# Substitutions in a minibinder against a CS domain-containing protein

The target is a CS domain-containing protein from Euteleostomi, the bony vertebrates. Its site combines a strand and an aromatic loop, an acidic stretch, and a methionine-rich helix followed by a tail.

Target sequence: MPKIVRPENCQPAKTVWFDRKKYVTVNFLVQKPTNVQVDIQETKIILSCKDDDDNNIYNEIEFYDRVQKNDSREKVYDRTINVLIRKIKENVAWPRLNKGTDKPAWLSVDFDNWRDWEHEEEDGQAEFEQYMDMLSEMKQKGEPPSMDDLEFDSD

The binder has 66 residues in three helices. Helix 1 lies along the target's helix, helix 2 meets the strand and aromatic loop, and helix 3 spans the loop, acidic stretch and helix.

Starting binder sequence: GPSEEEKEEFAANVLYILWAAIEGNREELEELMEEVHDLIEKEKNPKFRRILIRLLIFIIKLKKSQ

Structure prediction before any mutation:
């Protein structure tokens, strides 16, 4: 793979991601991309391409954890560049795509595909329903309920 | 375990987010989903994390219903 060089005049594509047990999915939202170069490394991914308006698109993301670059792949579509990235550590949910705590403004979670696949589906639901009941009471009375009405299990 | 003050602050934050979500439009719901996801990442108390996850799921479902 030739080294991808950041253009002097470039902008990042809006990027959405989600994970599953074995894979992380990353979509770079680029309209009719051309001259696409995707470099998937063990610790990061680099995208360079042009969009429909001939803007230079460049993204670089250092991963939360290491990946198996040789079992990862990209597909280019009319409105997205889809990247499927194989995790080295299966069964561990990534709390974020990026390694650092400073998330880029152009990076967000794909909530249409996001799932809490790591935990039991009903865990925490009863406690959450207490908050829904409190909200309903607040709206009905026009005042906040007492916080003493909440039940917390101590750990 | 969390102090009583920590429990109260958490509860107030959850209630505030719920109120904002029920009153929110699609754009506001998208912002709330990102905010709650960030809270989940930072939350070290496992019971609090479980509640935040349910909150996120609720907001996702709420947005889909619009």
């Amino acid at each position: 793979m030739p080294k991808i060089v950041r253009p002097e005049n470039c902008q990042p594509a809006k990027t959405v991601w989600f994970d599953r047990k074995k894979y992380v999915t990353v979509n770079f939202l680029v309209q009719k991309p051309t001259n696409v170069q995707v470099d998937i490394q063990e610790t990061k991914i680099i995208l360079s391409c042009k969009d429909d308006d001939d803007n230079n698109i460049y993204n670089e993301i250092e991963f939360y954890d290491r990946v198996q670059k040789n079992d990862s792949r990209e597909k280019v579509y009319d409105r997205t560049i889809n990247v499927l990235i194989r995790k080295i550590k299966e069964n561990v949910a990534w709390p974020r795509l990026n390694k650092g705590t400073d998330k880029p403004a152009w990076l967000s979670v794909d909530f249409d595909n996001w799932r809490d696949w790591e935990h039991e589906e009903e865990d925490g639901q009863a406690e959450f329903e207490q908050y829904m009941d409190m909200l309903s009471e607040m709206k009905q009375k026009g005042e906040p309920p007492s916080m003493d009405d909440l039940e917390f299990d101590s750990d | 375990g969390p102090s009583e003050e920590e429990k109260e602050e958490f509860a107030a934050n959850v209630l505030y987010i719920l109120w904002a979500a029920i009153e929110g439009n699609r754009e506001e719901l998208e912002e709330l989903m990102e905010e709650v996801h960030d809270l989940i990442e930072k939350e070290k108390n496992p019971k609090f994390r479980r509640i935040l996850i349910r909150l996120l799921i609720f907001i996702i479902k709420l947005k889909k219903s619009q």

All structures and changes in binding described here come from computation, not from experiment. Each variant is compared with its parent, the best design up to that point.

## 1. Ile53 to Leu

Ile53, in binder helix 3, rests against the target's Asp116. The variant comes out behind in the prediction and is dropped. It yields no reliable bound structure, so it is unclear why moving the side chain's branch point should matter beside this aspartate.

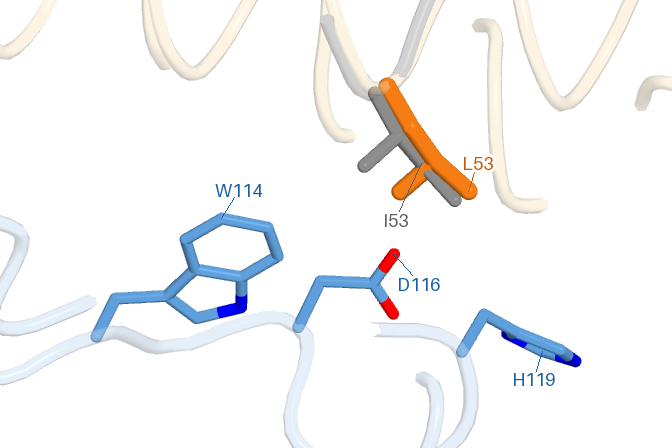
Ile53 to Leu, with the old side chain in gray, the new one in orange, and target Trp114, Asp116 and His119 in blue. Here and below, any dashes link polar atoms that lie close in one sampled model; the text follows the consensus of the predictions, so the two can differ.

## 2. Arg50 to Tyr

Arg50 of helix 3 forms a salt bridge with Asp123 in the target's acidic stretch. Tyrosine is predicted to destabilize the complex, so arginine stays. The variant cannot be placed with confidence, but losing a positive charge among so many carboxylates is a plausible cause.

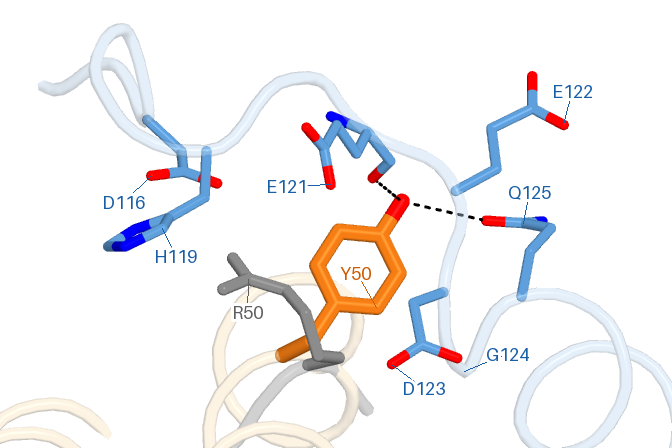
Arg50 to Tyr, with target Asp116, His119 and Glu121 through Gln125.

## 3. Trp19 to Gln

In helix 1, Trp19 lies against the target's Leu135. Glutamine is predicted to be tolerated, with no clear change, and the parent is kept. Gln19 hydrogen-bonds to target Lys139, while binder Ala11 and Leu15 lose some packing on the target helix and a few contacts form elsewhere. These gains and losses may roughly cancel.

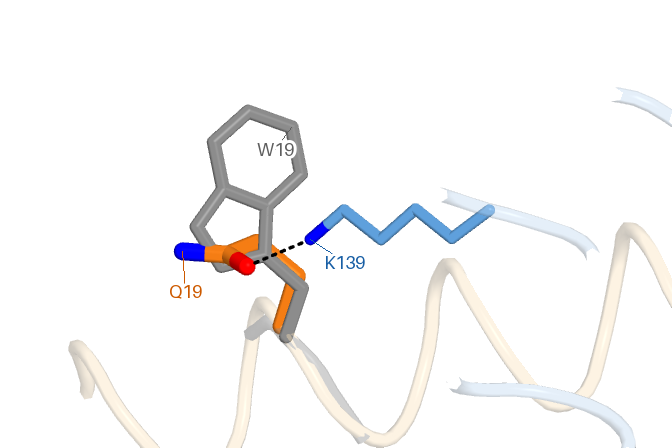
Trp19 to Gln beside target Lys139, with the old binder laid onto the new pose.

## 4. Ala11 to Ser

Ala11, also in helix 1, touches Tyr131 of the target helix. Predicted affinity increases with serine, and this variant becomes the parent. Ser11 keeps that packing, adds a hydrogen bond to Tyr131 and reaches target Met147. Its hydroxyl probably helps by giving the tyrosine a polar partner while adding little bulk.

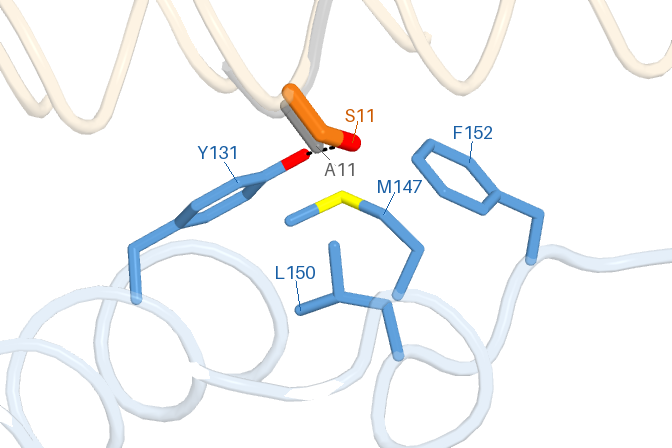
Ala11 to Ser, with target Tyr131, Met147, Leu150 and Phe152.

## 5. Ala12 to Phe

The next residue of helix 1, Ala12, has no lasting contact with the target. Phenylalanine is predicted to stabilize the complex and is carried forward alongside Ser11.

The ring lies against Pro145, Ser146, Met147 and Leu150 in the target's tail. Binder Leu15 gains contact with target Met138 and Pro145, and binder Glu8 replaces Lys7 against target Phe152, while binder Lys47 loses its salt bridge to target Asp153. The likely benefit is a broad nonpolar surface on which the tail can settle.

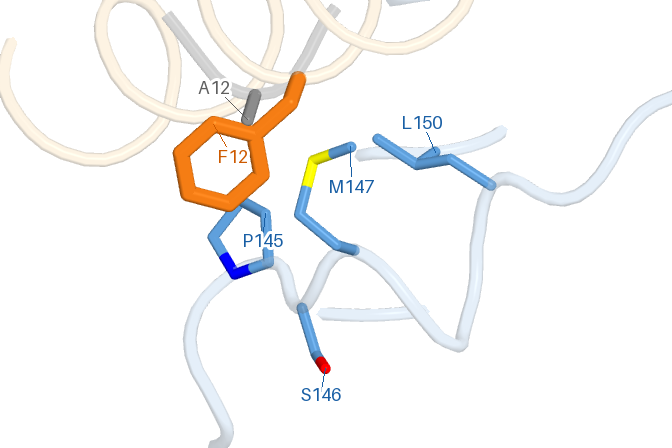
Ala12 to Phe, with target Pro145, Ser146, Met147 and Leu150.

## 6. Leu56 to Phe

Leu56, in helix 3, meets Phe111 and Trp114 of the target's aromatic loop. The substitution brings a large predicted loss and is discarded. No trustworthy pose emerges, so the cause is uncertain, though a rigid ring may not fit where leucine nestles against these aromatics.

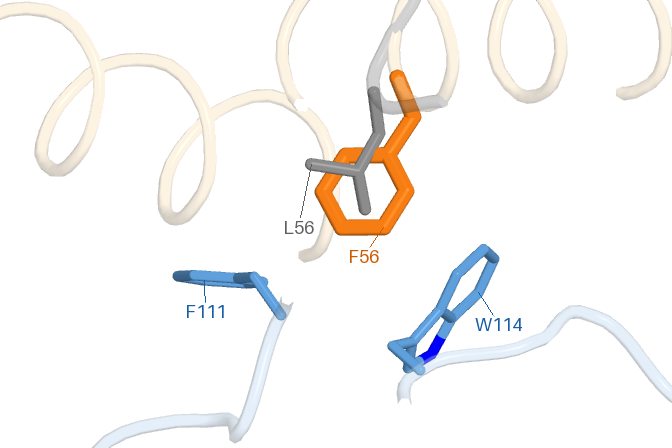
Leu56 to Phe, with target Phe111 and Trp114.

## 7. Glu34 to Leu

From helix 2, Glu34 forms a salt bridge with target Lys103, hydrogen-bonds to the backbone of Val109, and touches Ser108 and Phe111. Predicted affinity decreases with leucine, and the parent stands. Leu34 retains only the Phe111 contact. A hydrocarbon side chain cannot pair with the lysine or the backbone, which probably accounts for the cost.

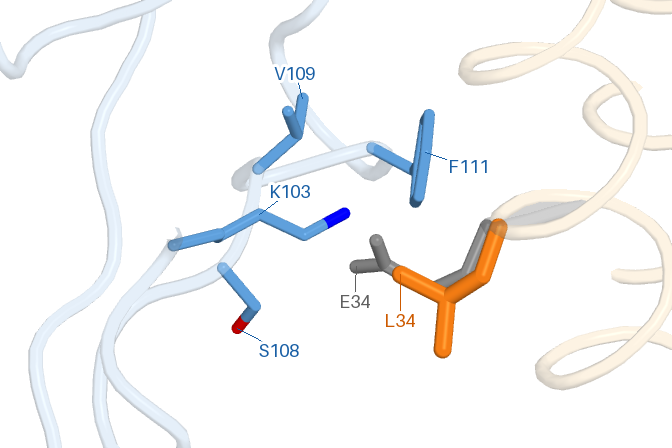
Glu34 to Leu, with target Lys103, Ser108, Val109 and Phe111.

## 8. Leu15 to Val

Leu15 of helix 1 reaches both the target's helix, at Tyr131, Met134 and Met138, and its tail, at Pro145 and Leu150. Valine comes out behind in the prediction and is not kept. It loses Met134 while holding the other partners. The shorter side chain likely fills this hydrophobic pocket less well, and valine is also less suited to a helix.

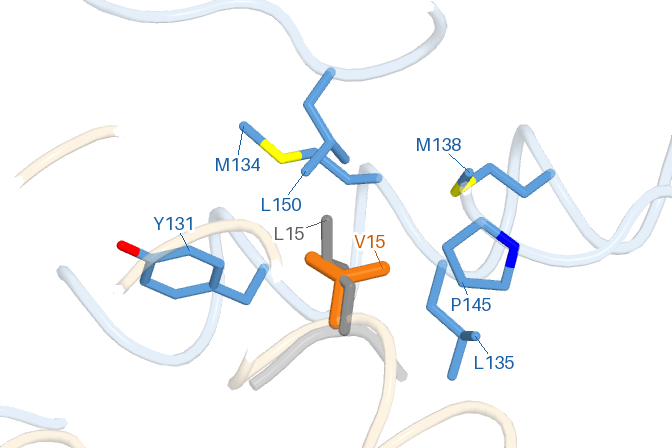
Leu15 to Val, with target Tyr131, Met134, Met138, Pro145 and Leu150.

## 9. Arg54 to Gln

Arg54, in helix 3, makes a salt bridge with target Asp116, hydrogen-bonds to the backbone of Asp123, and runs along Gly124, Gln125 and Phe128. The substitution is predicted to be damaging, so arginine remains. Gln54 preserves the packing and the backbone bond but not the salt bridge, which points to the charge as the missing ingredient.

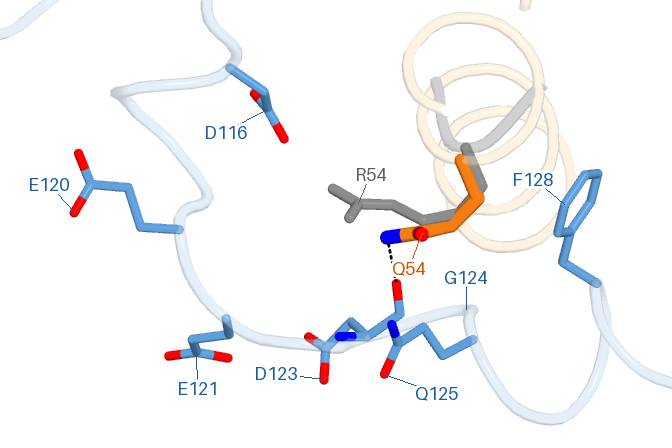
Arg54 to Gln, with target Asp116, Asp123, Gly124, Gln125 and Phe128.

## 10. Ser11 to Phe

In the parent, Ser11 hydrogen-bonds to target Tyr131 and also touches Phe152. Phenylalanine is predicted to destabilize the complex strongly, and serine is retained. The ring contacts target Tyr131, Met134 and Leu150, but the hydrogen bond and the Phe152 contact are gone. Those partners already surround binder Leu15, so the ring may be crowding an occupied pocket.

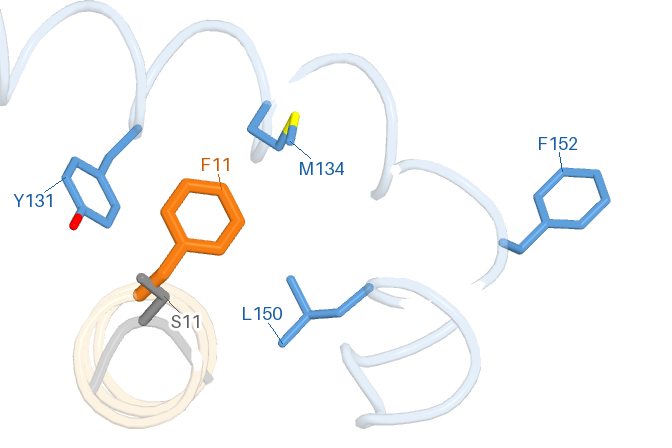
Ser11 to Phe, with target Tyr131, Met134, Leu150 and Phe152.

## 11. Leu18 to Thr

Leu18 of helix 1 covers Phe128, Tyr131, Met132 and Leu135 on the target helix. The result is a predicted loss, leaving the parent unchanged. Thr18 reaches only Phe128 and Leu135, and contacts shift at binder Leu15, Trp19 and Ile22. A short, partly polar side chain seems a poor match for this oily face.

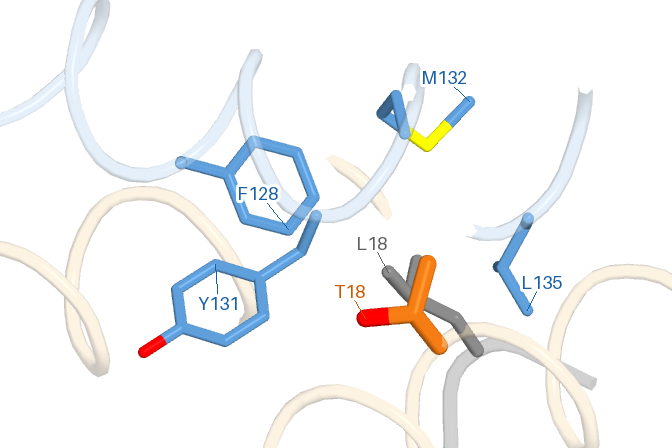
Leu18 to Thr, with target Phe128, Tyr131, Met132 and Leu135.

## 12. Ile60 to Leu

Ile60, a turn beyond Leu56 in helix 3, also leans on target Phe111 and Trp114. Predicted affinity decreases sharply, and the variant is dropped. Leu60 touches the same rings, while binder Glu8 loses target Phe152 and binder Glu34 loses its bond to target Val109. The contacts do not explain so large an effect, though exact side-chain shape may matter.

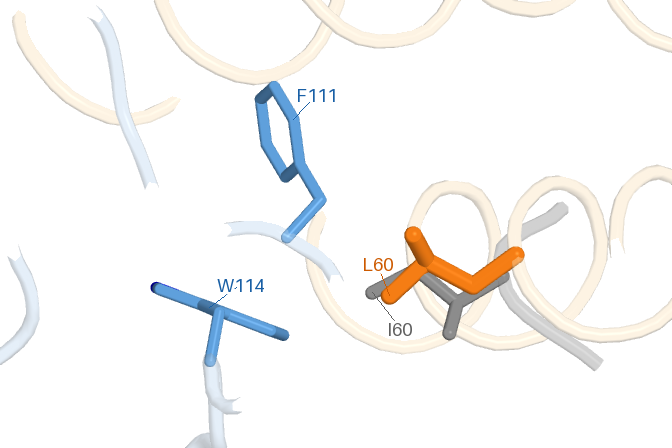
Ile60 to Leu, with target Phe111 and Trp114.

## 13. Ile60 to Tyr

Here the same isoleucine, packed against target Phe111 and Trp114, gives way to an aromatic residue. The variant comes out far behind in the prediction, so Ile60 stays. Its bound arrangement is too uncertain to read. Taken with the leucine variant, it suggests a close fit that accepts neither different branching nor extra bulk.

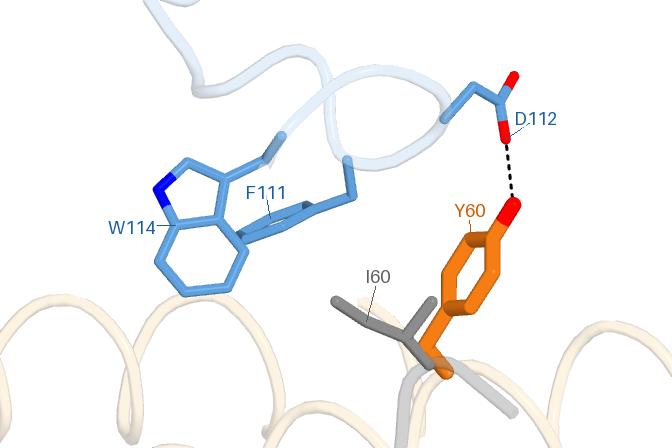
Ile60 to Tyr, with target Phe111, Asp112 and Trp114.

## 14. Met33 to Phe

Met33 contacts the target's Phe111 from helix 2. Phenylalanine is predicted to be severely damaging and is set aside. There is no dependable pose to inspect, but flexible methionine may mould itself to the target's ring in a way that another ring cannot.

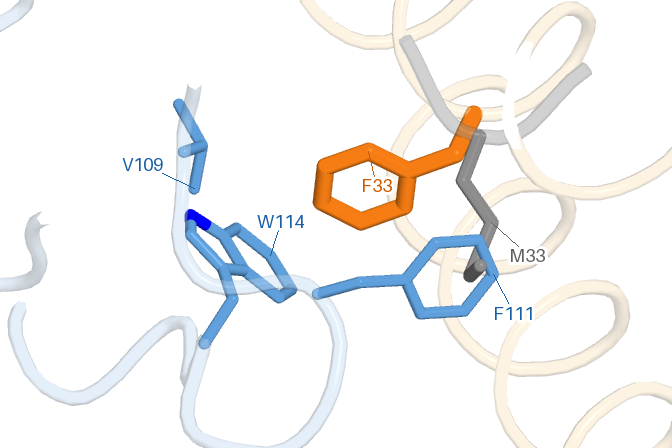
Met33 to Phe, with target Val109, Phe111 and Trp114.

## 15. Leu15 to Ala

This variant trims Leu15, which sits among target Tyr131, Met134, Met138, Pro145 and Leu150, to a methyl group. The predicted loss is large, and leucine is kept. Ala15 touches only Pro145. The decline from leucine through valine to alanine suggests that the cost grows as more of the pocket is left empty.

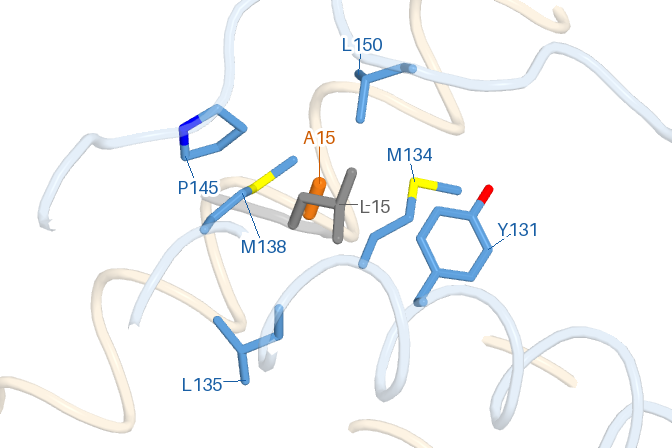
Leu15 to Ala, with target Tyr131, Met134, Met138, Pro145 and Leu150.

## 16. Phe10 to Met

Phe10, in helix 1, only grazes the target's Tyr131. Methionine is predicted to destabilize the complex and is not adopted. Met10 is just as peripheral, while binder Arg50 gains target His119 and binder Glu8 loses target Phe152. These contacts offer no clear explanation; the ring may instead support the binder's own fold.

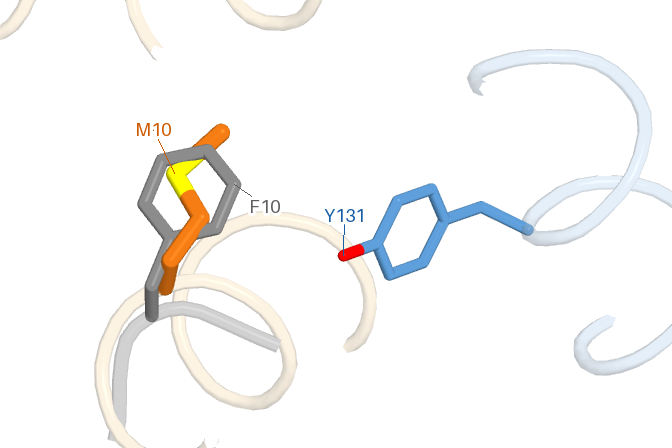
Phe10 to Met, with target Tyr131.

## 17. Lys64 to Asn

Near the end of helix 3, Lys64 makes only glancing contact with target Asp112. Predicted affinity decreases, so the parent is retained. Asn64 remains marginal, and binder Lys63 now forms a salt bridge with Asp112. The contacts leave the result unexplained, although less positive charge near an acidic target could contribute.

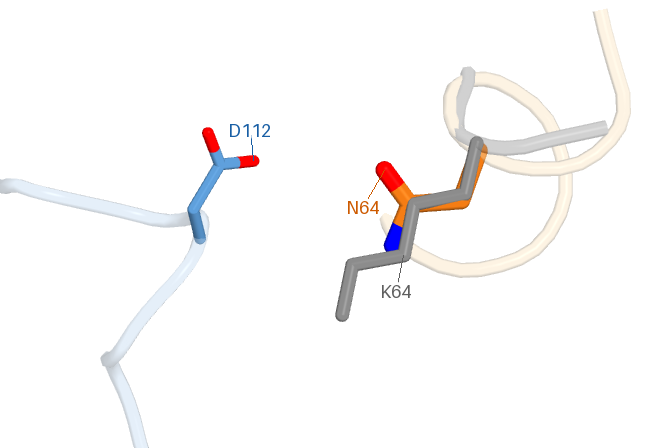
Lys64 to Asn, with target Asp112.

## 18. Ile53 to Asn

Ile53 of helix 3 still rests against the target's Asp116. Asparagine is predicted to be highly advantageous, and it joins Ser11 and Phe12 in the new parent.

Asn53 hydrogen-bonds to Asp116 and packs against both it and target Trp114. An amide can satisfy a carboxylate as neither isoleucine nor leucine can, which probably explains the gain. Binder Glu34 loses target Ser108 and Val109, and binder Glu8 loses target Phe152. The Glu8 contact also vanishes in several discarded variants, so its loss alone says little about an outcome.

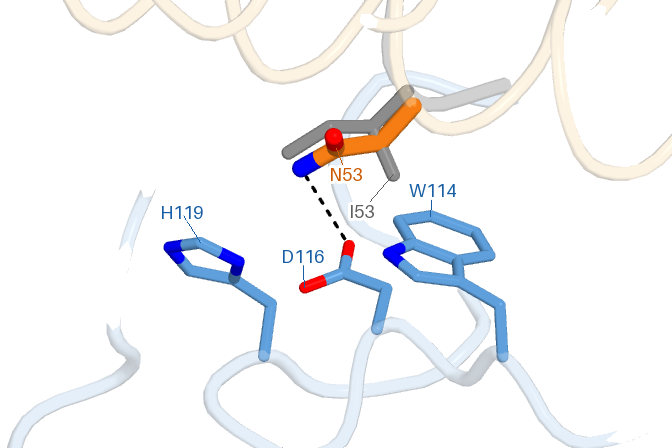
Ile53 to Asn, with target Trp114, Asp116 and His119.

## 19. Arg54 to Gln

This substitution is repeated with Asn53 next door. In this parent, Arg54 pairs with target Asp116, hydrogen-bonds to the backbones of Glu121 and Asp123, and lies along Gly124, Gln125 and Phe128. Glutamine comes out far behind in the prediction and is discarded.

Gln54 keeps the packing but none of the polar bonds. Binder Ile57 also loses target Trp114, and new contacts from binder His37 and Arg49 evidently do not compensate. The penalty may exceed that of variant 9 because the backbone bonds now go along with the salt bridge.

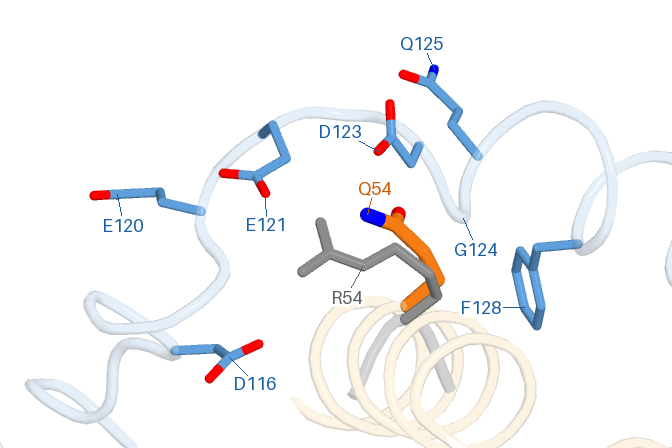
Arg54 to Gln, with target Asp116, Glu121, Asp123, Gly124, Gln125 and Phe128.

## The final design

The best design is variant 18, which combines Ala11 to Ser, Ala12 to Phe and Ile53 to Asn. It comes out far ahead of the start in the prediction, and its interface is modelled with confidence.

Final binder sequence: GPSEEEKEEFSFNVLYILWAAIEGNREELEELMEEVHDLIEKEKNPKFRRILNRLLIFIIKLKKSQ

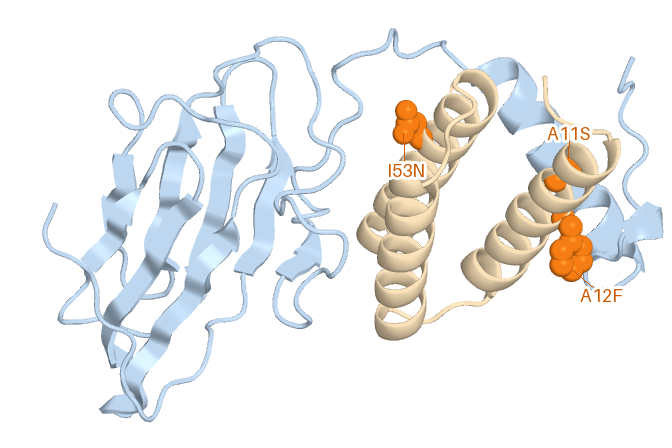
The whole final complex, with the target in pale blue, the binder in pale orange, and binder Ser11, Phe12 and Asn53 side chains as orange spheres.

## What this target wants from a binder

Along the target's helix and tail, the predictions favor substantial nonpolar side chains: binder Leu15 and Leu18 on the face running from Phe128 to Met138, and binder Phe12 against the tail around Pro145 and Met147. Shortening either leucine is unfavorable. Binder position 11 does best with a small hydrogen-bonding partner for target Tyr131 and poorly with a ring, whereas position 19 accepts tryptophan or glutamine.

At the acidic stretch, they favor hydrogen-bond donors and positive charge: binder Asn53 and Arg54 at target Asp116, and binder Arg50 at target Asp123. Binder Glu34 likewise complements target Lys103. Neutral replacements for these charged residues are best avoided, as are aliphatic side chains at position 53.

Around target Phe111 and Trp114, the predictions favor the binder's existing Met33, Leu56 and Ile60. Every aromatic substitution tried at these positions brings a large predicted loss, as does leucine at position 60. Added bulk is favored at position 12, where it creates contact that was missing, and is best avoided where the binder already packs against this loop.